# Side-chain replacements in a minibinder against Csm2

The target was the bacterial CRISPR system Cms protein Csm2.

Target sequence: MNNINVQEKVEKYQNDKRYAVTTTQLRLLLSNAIIIKNKIQVETRKGDEISVKLANEIKYLLVKHIYQCGREPKVKNFDKEFHISEKIKEIGNSAKKFNDFYRYLEEIVAYMKYYESDK

Starting binder sequence: SREEIRELREIIRDAFNMVMKDKEKAKELVKLLRRRSGGINDPEFSRLLKELEEVIDTYPFEAMYDLADLNVILRKMQ

All structures and binding effects described here came from computation rather than measurement.

## Valine in place of Met64

For the binder carrying valine in place of Met64, predicted association was favored over the starting design. In the binder's fourth helix, methionine had packed against target Ala110 and Tyr111. Valine kept only Ala110, while binder Phe16 gained target Gln7 and Tyr115, so a shorter side chain may have let the helices settle differently. This variant became the template for further replacements.

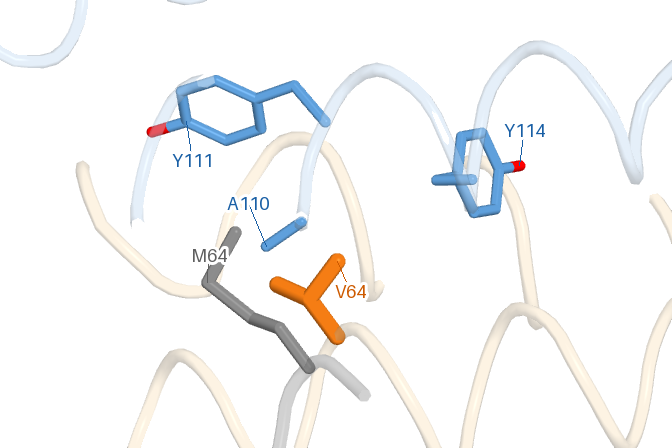
Valine (orange) in place of Met64 (gray), with target Ala110, Tyr111 and Tyr114 (blue). Each close-up shows one of several predicted models, with close polar atoms joined by dashes; the description keeps to bonds found in a majority of the models.

## Phenylalanine in place of Ile12, tyrosine in place of Val64

Think of this pair as a large downgrade to predicted binding. Ile12, in the binder's first helix, had only grazed target Tyr114, and Val64 had rested on target Ala110. The variant had no reliable pose; either ring might have crowded the interface.

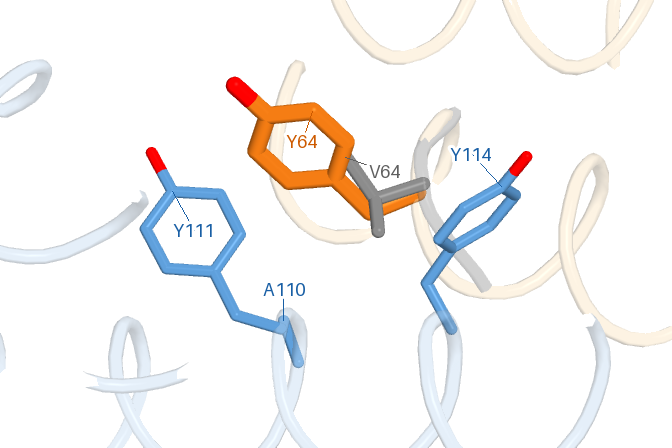
Tyrosine in place of Val64, overlaid on the template's pose, with target Ala110, Tyr111 and Tyr114.

## Lysine in place of Arg75

Consider lysine in place of Arg75, which left predicted binding about the same. Near the end of the binder's fourth helix, arginine had hydrogen-bonded to the backbone of target Glu116 and Ser117. Lysine reached the backbone of target Lys119 instead, suggesting that either long, positive donor could serve. The template kept arginine.

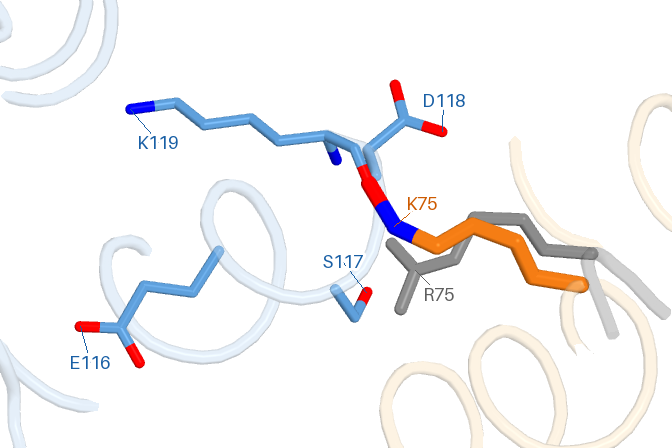
Lysine in place of Arg75, with target Glu116, Ser117, Asp118 and Lys119.

## Proline in place of Phe61, leucine in place of Asn71

With both replacements, modelled association was strongly disfavored relative to the template, and no dependable pose emerged. Phe61 had packed against target Glu106 and Glu107, and Asn71 had hydrogen-bonded to target Ser117. Proline can disturb a helix and leucine's side chain cannot hydrogen-bond, so either could have been responsible.

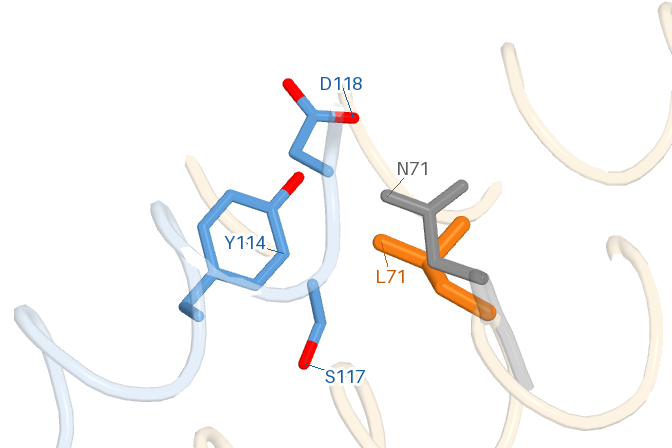
Leucine in place of Asn71, with target Tyr114, Ser117 and Asp118.

## Isoleucine in place of Phe61

Isoleucine here was a predicted upgrade to binding and entered the template. Like phenylalanine, it packed against target Glu106 and Glu107, and binder Asn71 gained packing on target Ser117. The smaller side chain perhaps fitted the glutamates' carbon stems better, though the contacts barely distinguished the two.

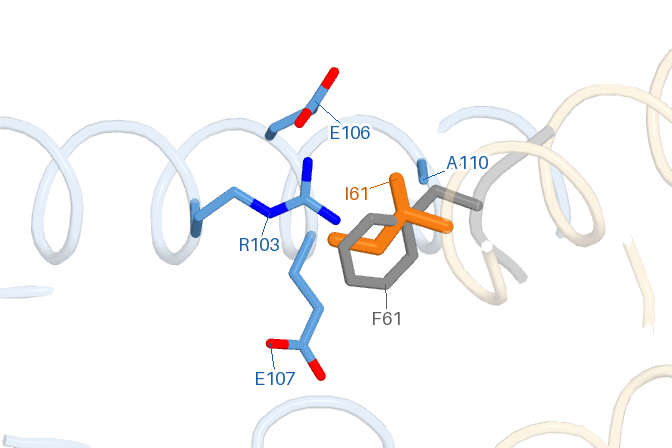
Isoleucine in place of Phe61, with target Arg103, Glu106, Glu107 and Ala110.

## Glycine in place of Ala68, proline in place of Asn71

Consider this pair, which greatly worsened predicted binding and left the pose uncertain. Ala68 had packed against target Lys113 and Tyr114, while Asn71 had hydrogen-bonded to target Ser117 and Asp118. Glycine and proline both tend to destabilize helices, and both removed contacting side chains.

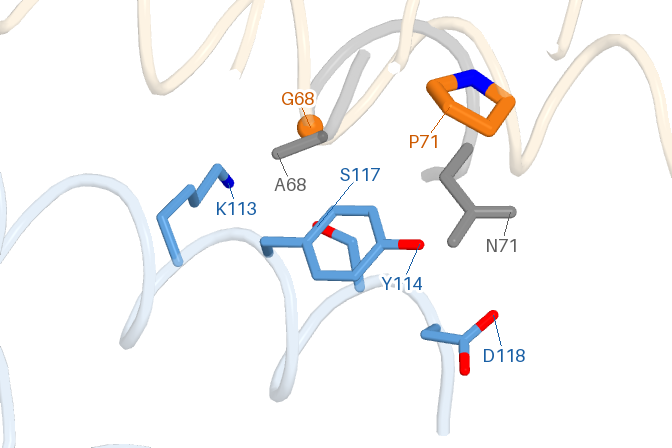
Glycine in place of Ala68 and proline in place of Asn71, with target Lys113, Tyr114, Ser117 and Asp118.

## Histidine in place of Arg75

For the binder carrying this histidine, computed association was disfavored relative to the template. Arginine had hydrogen-bonded to the backbone of target Glu116, Ser117 and Lys119. Histidine merely brushed Lys119, probably because it was too short to replace those bonds.

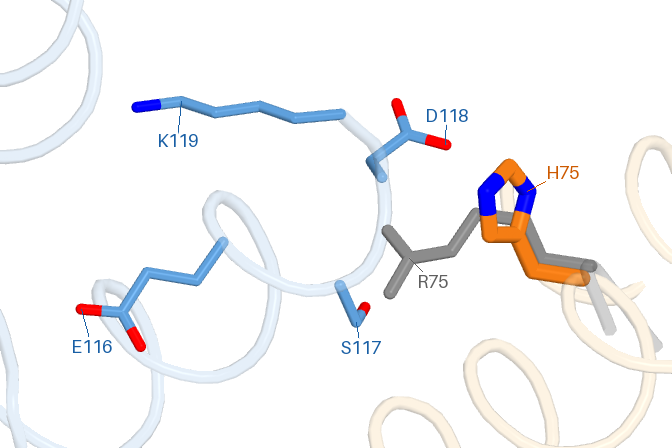
Histidine in place of Arg75, with target Glu116, Ser117, Asp118 and Lys119.

## Isoleucine in place of Arg13, lysine in place of Asn71

Together these were a severe downgrade to predicted binding, with no trustworthy pose. Arg13 had formed a salt bridge with target Asp118, and Asn71 had hydrogen-bonded to target Ser117 and Asp118. Isoleucine could not form that bridge and lysine may have been too long, but their effects could not be separated.

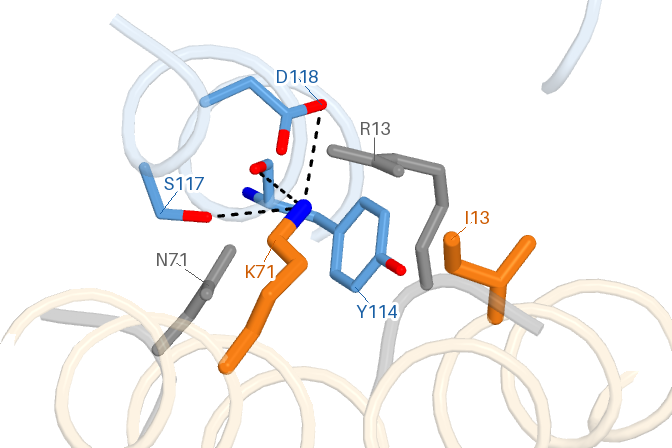
Isoleucine in place of Arg13 and lysine in place of Asn71, with target Tyr114, Ser117 and Asp118.

## Aspartate in place of Ile12, tyrosine in place of Arg75

This combination sharply worsened modelled binding, and its placement was unreliable. Aspartate put a charge where isoleucine had lightly touched target Tyr114. Tyrosine removed the flexible arginine that had bonded to the target's backbone, and either change might explain the result.

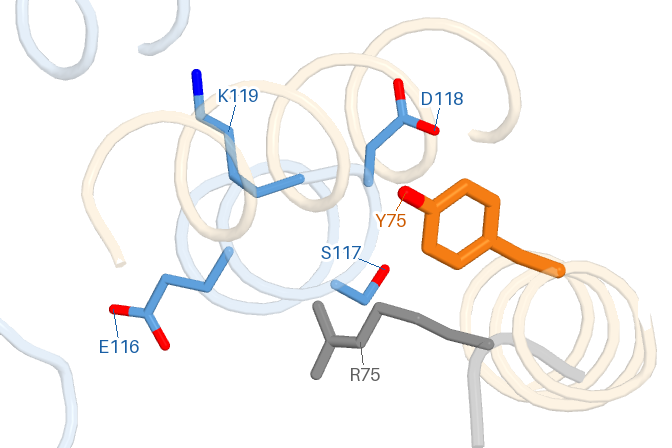
Tyrosine in place of Arg75, overlaid on the template's pose, with target Glu116, Ser117, Asp118 and Lys119.

## Methionine in place of Val64

With methionine restored, predicted association was strongly disfavored relative to the template. It added target Tyr111 to valine's contact with Ala110, but binder Phe16 lost target Gln7 and Tyr115. Binder Arg9 also traded its hydrogen bond to target Ser117 for a salt bridge with Asp118. Extra length apparently helped locally at the expense of the wider fit.

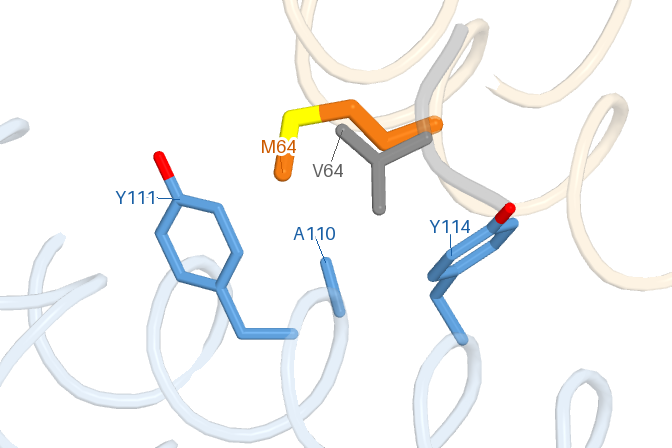
Methionine in place of Val64, with target Ala110, Tyr111 and Tyr114.

## Glutamate in place of Arg75

Think of this charge reversal as a major downgrade to predicted binding; it yielded no credible pose. Glutamate could not donate arginine's hydrogen bonds to the target's backbone, and nearby target Glu116 and Asp118 may have repelled it.

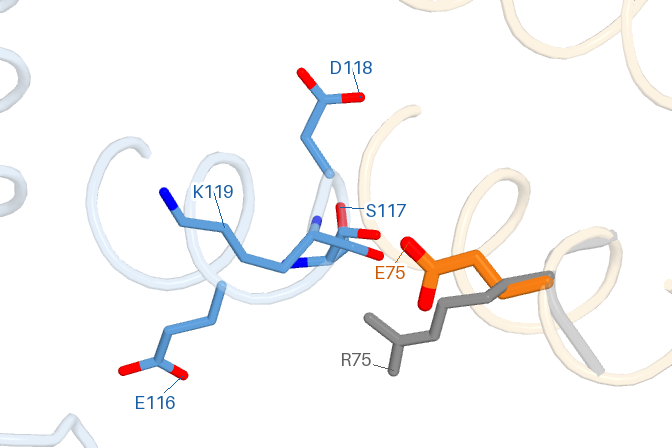
Glutamate in place of Arg75, overlaid on the template's pose, with target Glu116, Ser117, Asp118 and Lys119.

## Phenylalanine in place of Tyr65

Consider phenylalanine here, which left computed binding essentially unchanged. It kept tyrosine's packing on target Ala110 and Lys113 and added Val109, suggesting that the ring mattered more than the hydroxyl. The template retained tyrosine.

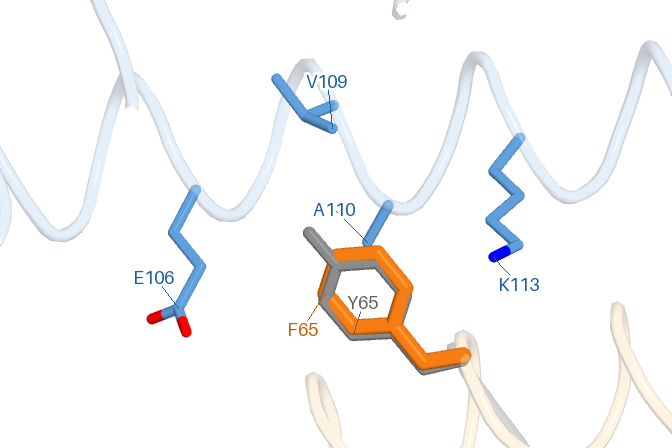
Phenylalanine in place of Tyr65, with target Glu106, Val109, Ala110 and Lys113.

## Valine in place of Phe16, glutamine in place of Glu62

For the binder carrying both, predicted association was favored over the template, and both were carried forward. Valine, in the first helix, kept phenylalanine's packing on target Tyr111 and Tyr114 but gave up Gln7 and Tyr115. Glutamine made no lasting contact, yet removed a negative charge beside target Glu106. A closer fit, reduced repulsion or both could have helped.

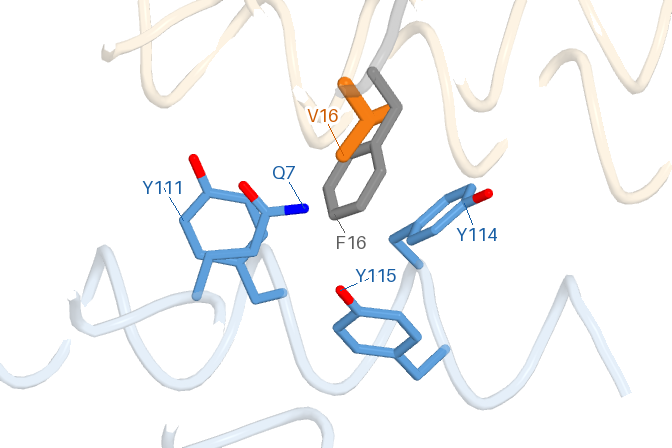
Valine in place of Phe16, with target Gln7, Tyr111, Tyr114 and Tyr115.

## Lysine in place of Arg9, valine in place of Ala68

These two amounted to a large downgrade in modelled binding. Lysine lost arginine's hydrogen bond to the backbone of target Ser117. Valine still packed against target Lys113 and Tyr114, but may have been too bulky for alanine's space. Neither was tested alone.

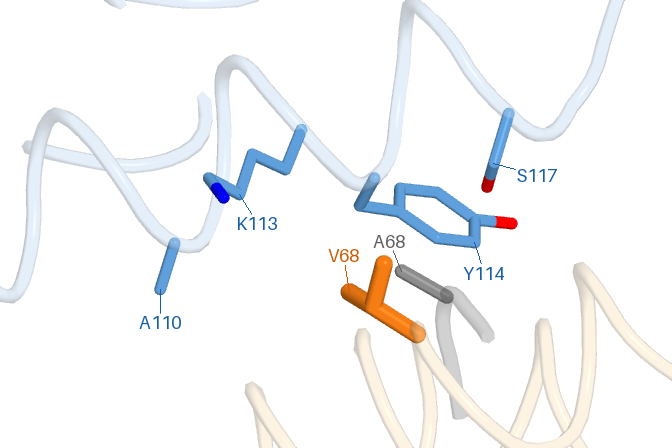
Valine in place of Ala68, with target Ala110, Lys113, Tyr114 and Ser117.

## Lysine in place of Ile61, isoleucine in place of Val64

Consider this pair, which worsened predicted binding. Lysine kept the packing on target Glu106 and Glu107 and added a salt bridge with Glu106. Isoleucine touched target Ala110 and Tyr111, as valine did in this template. The contacts did not explain the decline.

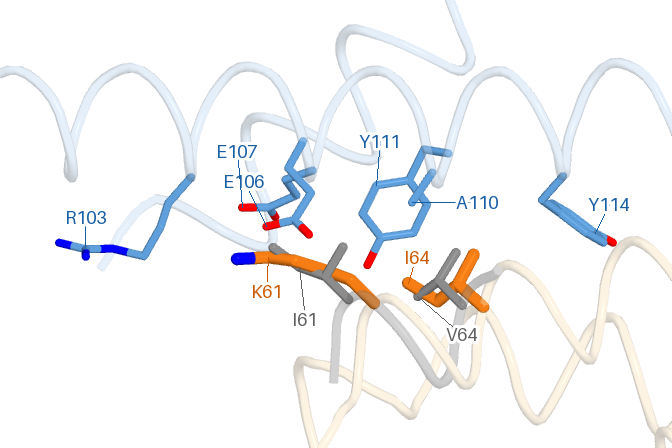
Lysine in place of Ile61 and isoleucine in place of Val64, with target Arg103, Glu106, Glu107, Ala110, Tyr111 and Tyr114.

## Leucine in place of Val16

With leucine here, computed association was heavily disfavored relative to the template. It kept target Tyr111 and Tyr114 and also reached Gln7, but binder Arg9 and Arg75 lost hydrogen bonds to the backbone of target Ser117 and Glu116, respectively. The longer side chain may have nudged the binder out of position.

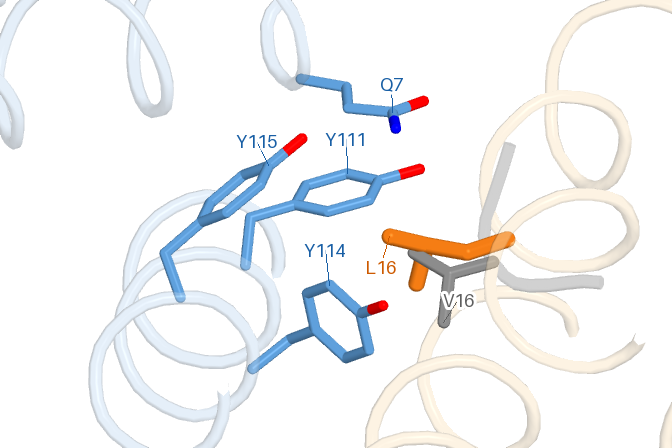
Leucine in place of Val16, with target Gln7, Tyr111, Tyr114 and Tyr115.

## Glutamate in place of Tyr59, phenylalanine in place of Tyr65

Think of this pair as a predicted upgrade to binding; both joined the template. Binder position 59, in a loop, made no steady target contact before or after. Phenylalanine added target Glu106 to tyrosine's packing on Val109, Ala110 and Lys113. Because it had been neutral alone in an earlier template, the gain may have depended on Glu59 or on the intervening replacements.

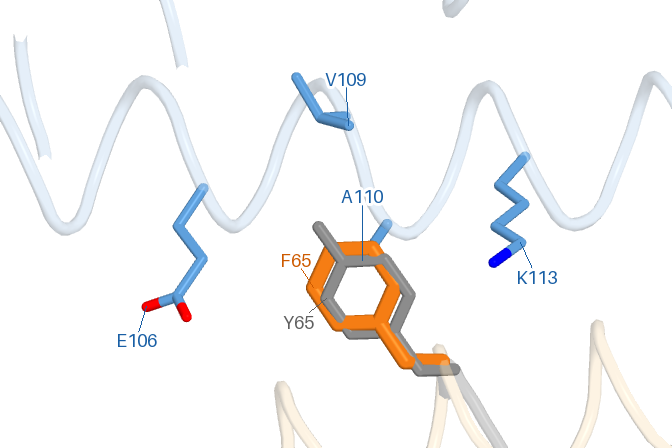
Phenylalanine in place of Tyr65, with target Glu106, Val109, Ala110 and Lys113.

## Aspartate in place of Ala68

This aspartate greatly worsened predicted binding and changed the pose. Alanine had nestled against target Lys113 and Tyr114, whereas aspartate scarcely touched Lys113. Burying a larger, charged group there was probably too costly, even beside a lysine.

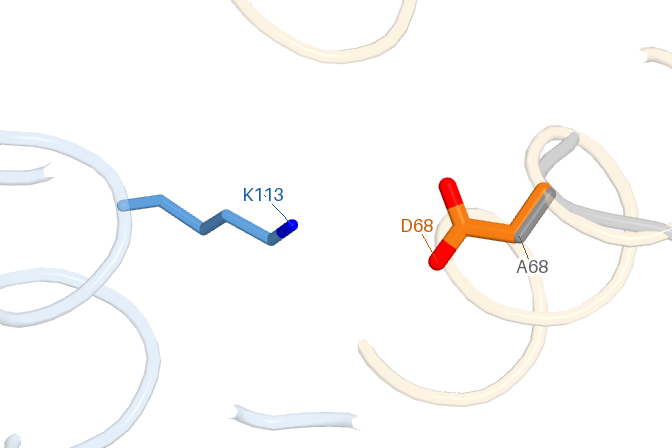
Aspartate in place of Ala68, with the old binder overlaid on the new pose and target Lys113 drawn.

## What the predictions favor against Csm2

The best design carried Val16, Glu59, Ile61, Gln62, Val64 and Phe65. It was predicted to bind far better than the starting design, with a confidently modelled interface.

Final binder sequence: SREEIRELREIIRDAVNMVMKDKEKAKELVKLLRRRSGGINDPEFSRLLKELEEVIDTEPIQAVFDLADLNVILRKMQ

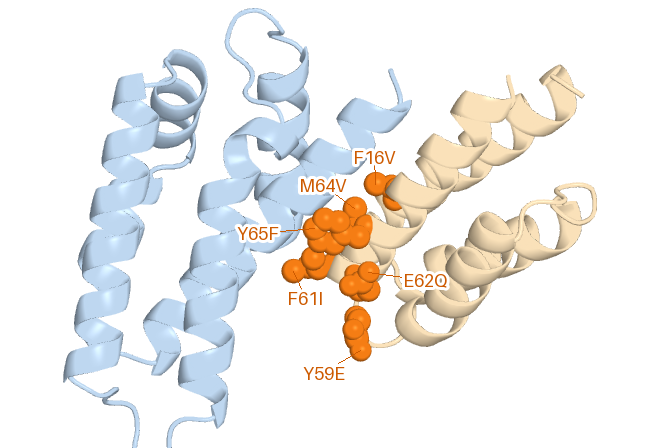
The final complex, with the target pale blue, the binder pale orange and side chains that differ from the start as orange spheres.

The predictions favor compact nonpolar side chains at the center of the interface: binder Val16 against target Tyr111 and Tyr114, Ile61 against Glu106 and Glu107, Val64 against Ala110 and Tyr111, and Ala68 against Lys113 and Tyr114. Either aromatic ring tried at binder position 65 suited the patch around target Ala110, and neutral Gln62 belonged to a favored pair.

Around this core, they favor keeping binder Arg9 and Asn71 hydrogen-bonded to target Ser117, with a long, positive donor at binder position 75. Binder Arg13 and Asp69 supplied salt bridges to target Asp118 and Lys113, though neither was tested alone.

They disfavor leucine at binder position 16, methionine at 64, aspartate at 68, and histidine or glutamate at 75. Helix-disturbing residues in the fourth helix also appear risky, although they were tried only in pairs.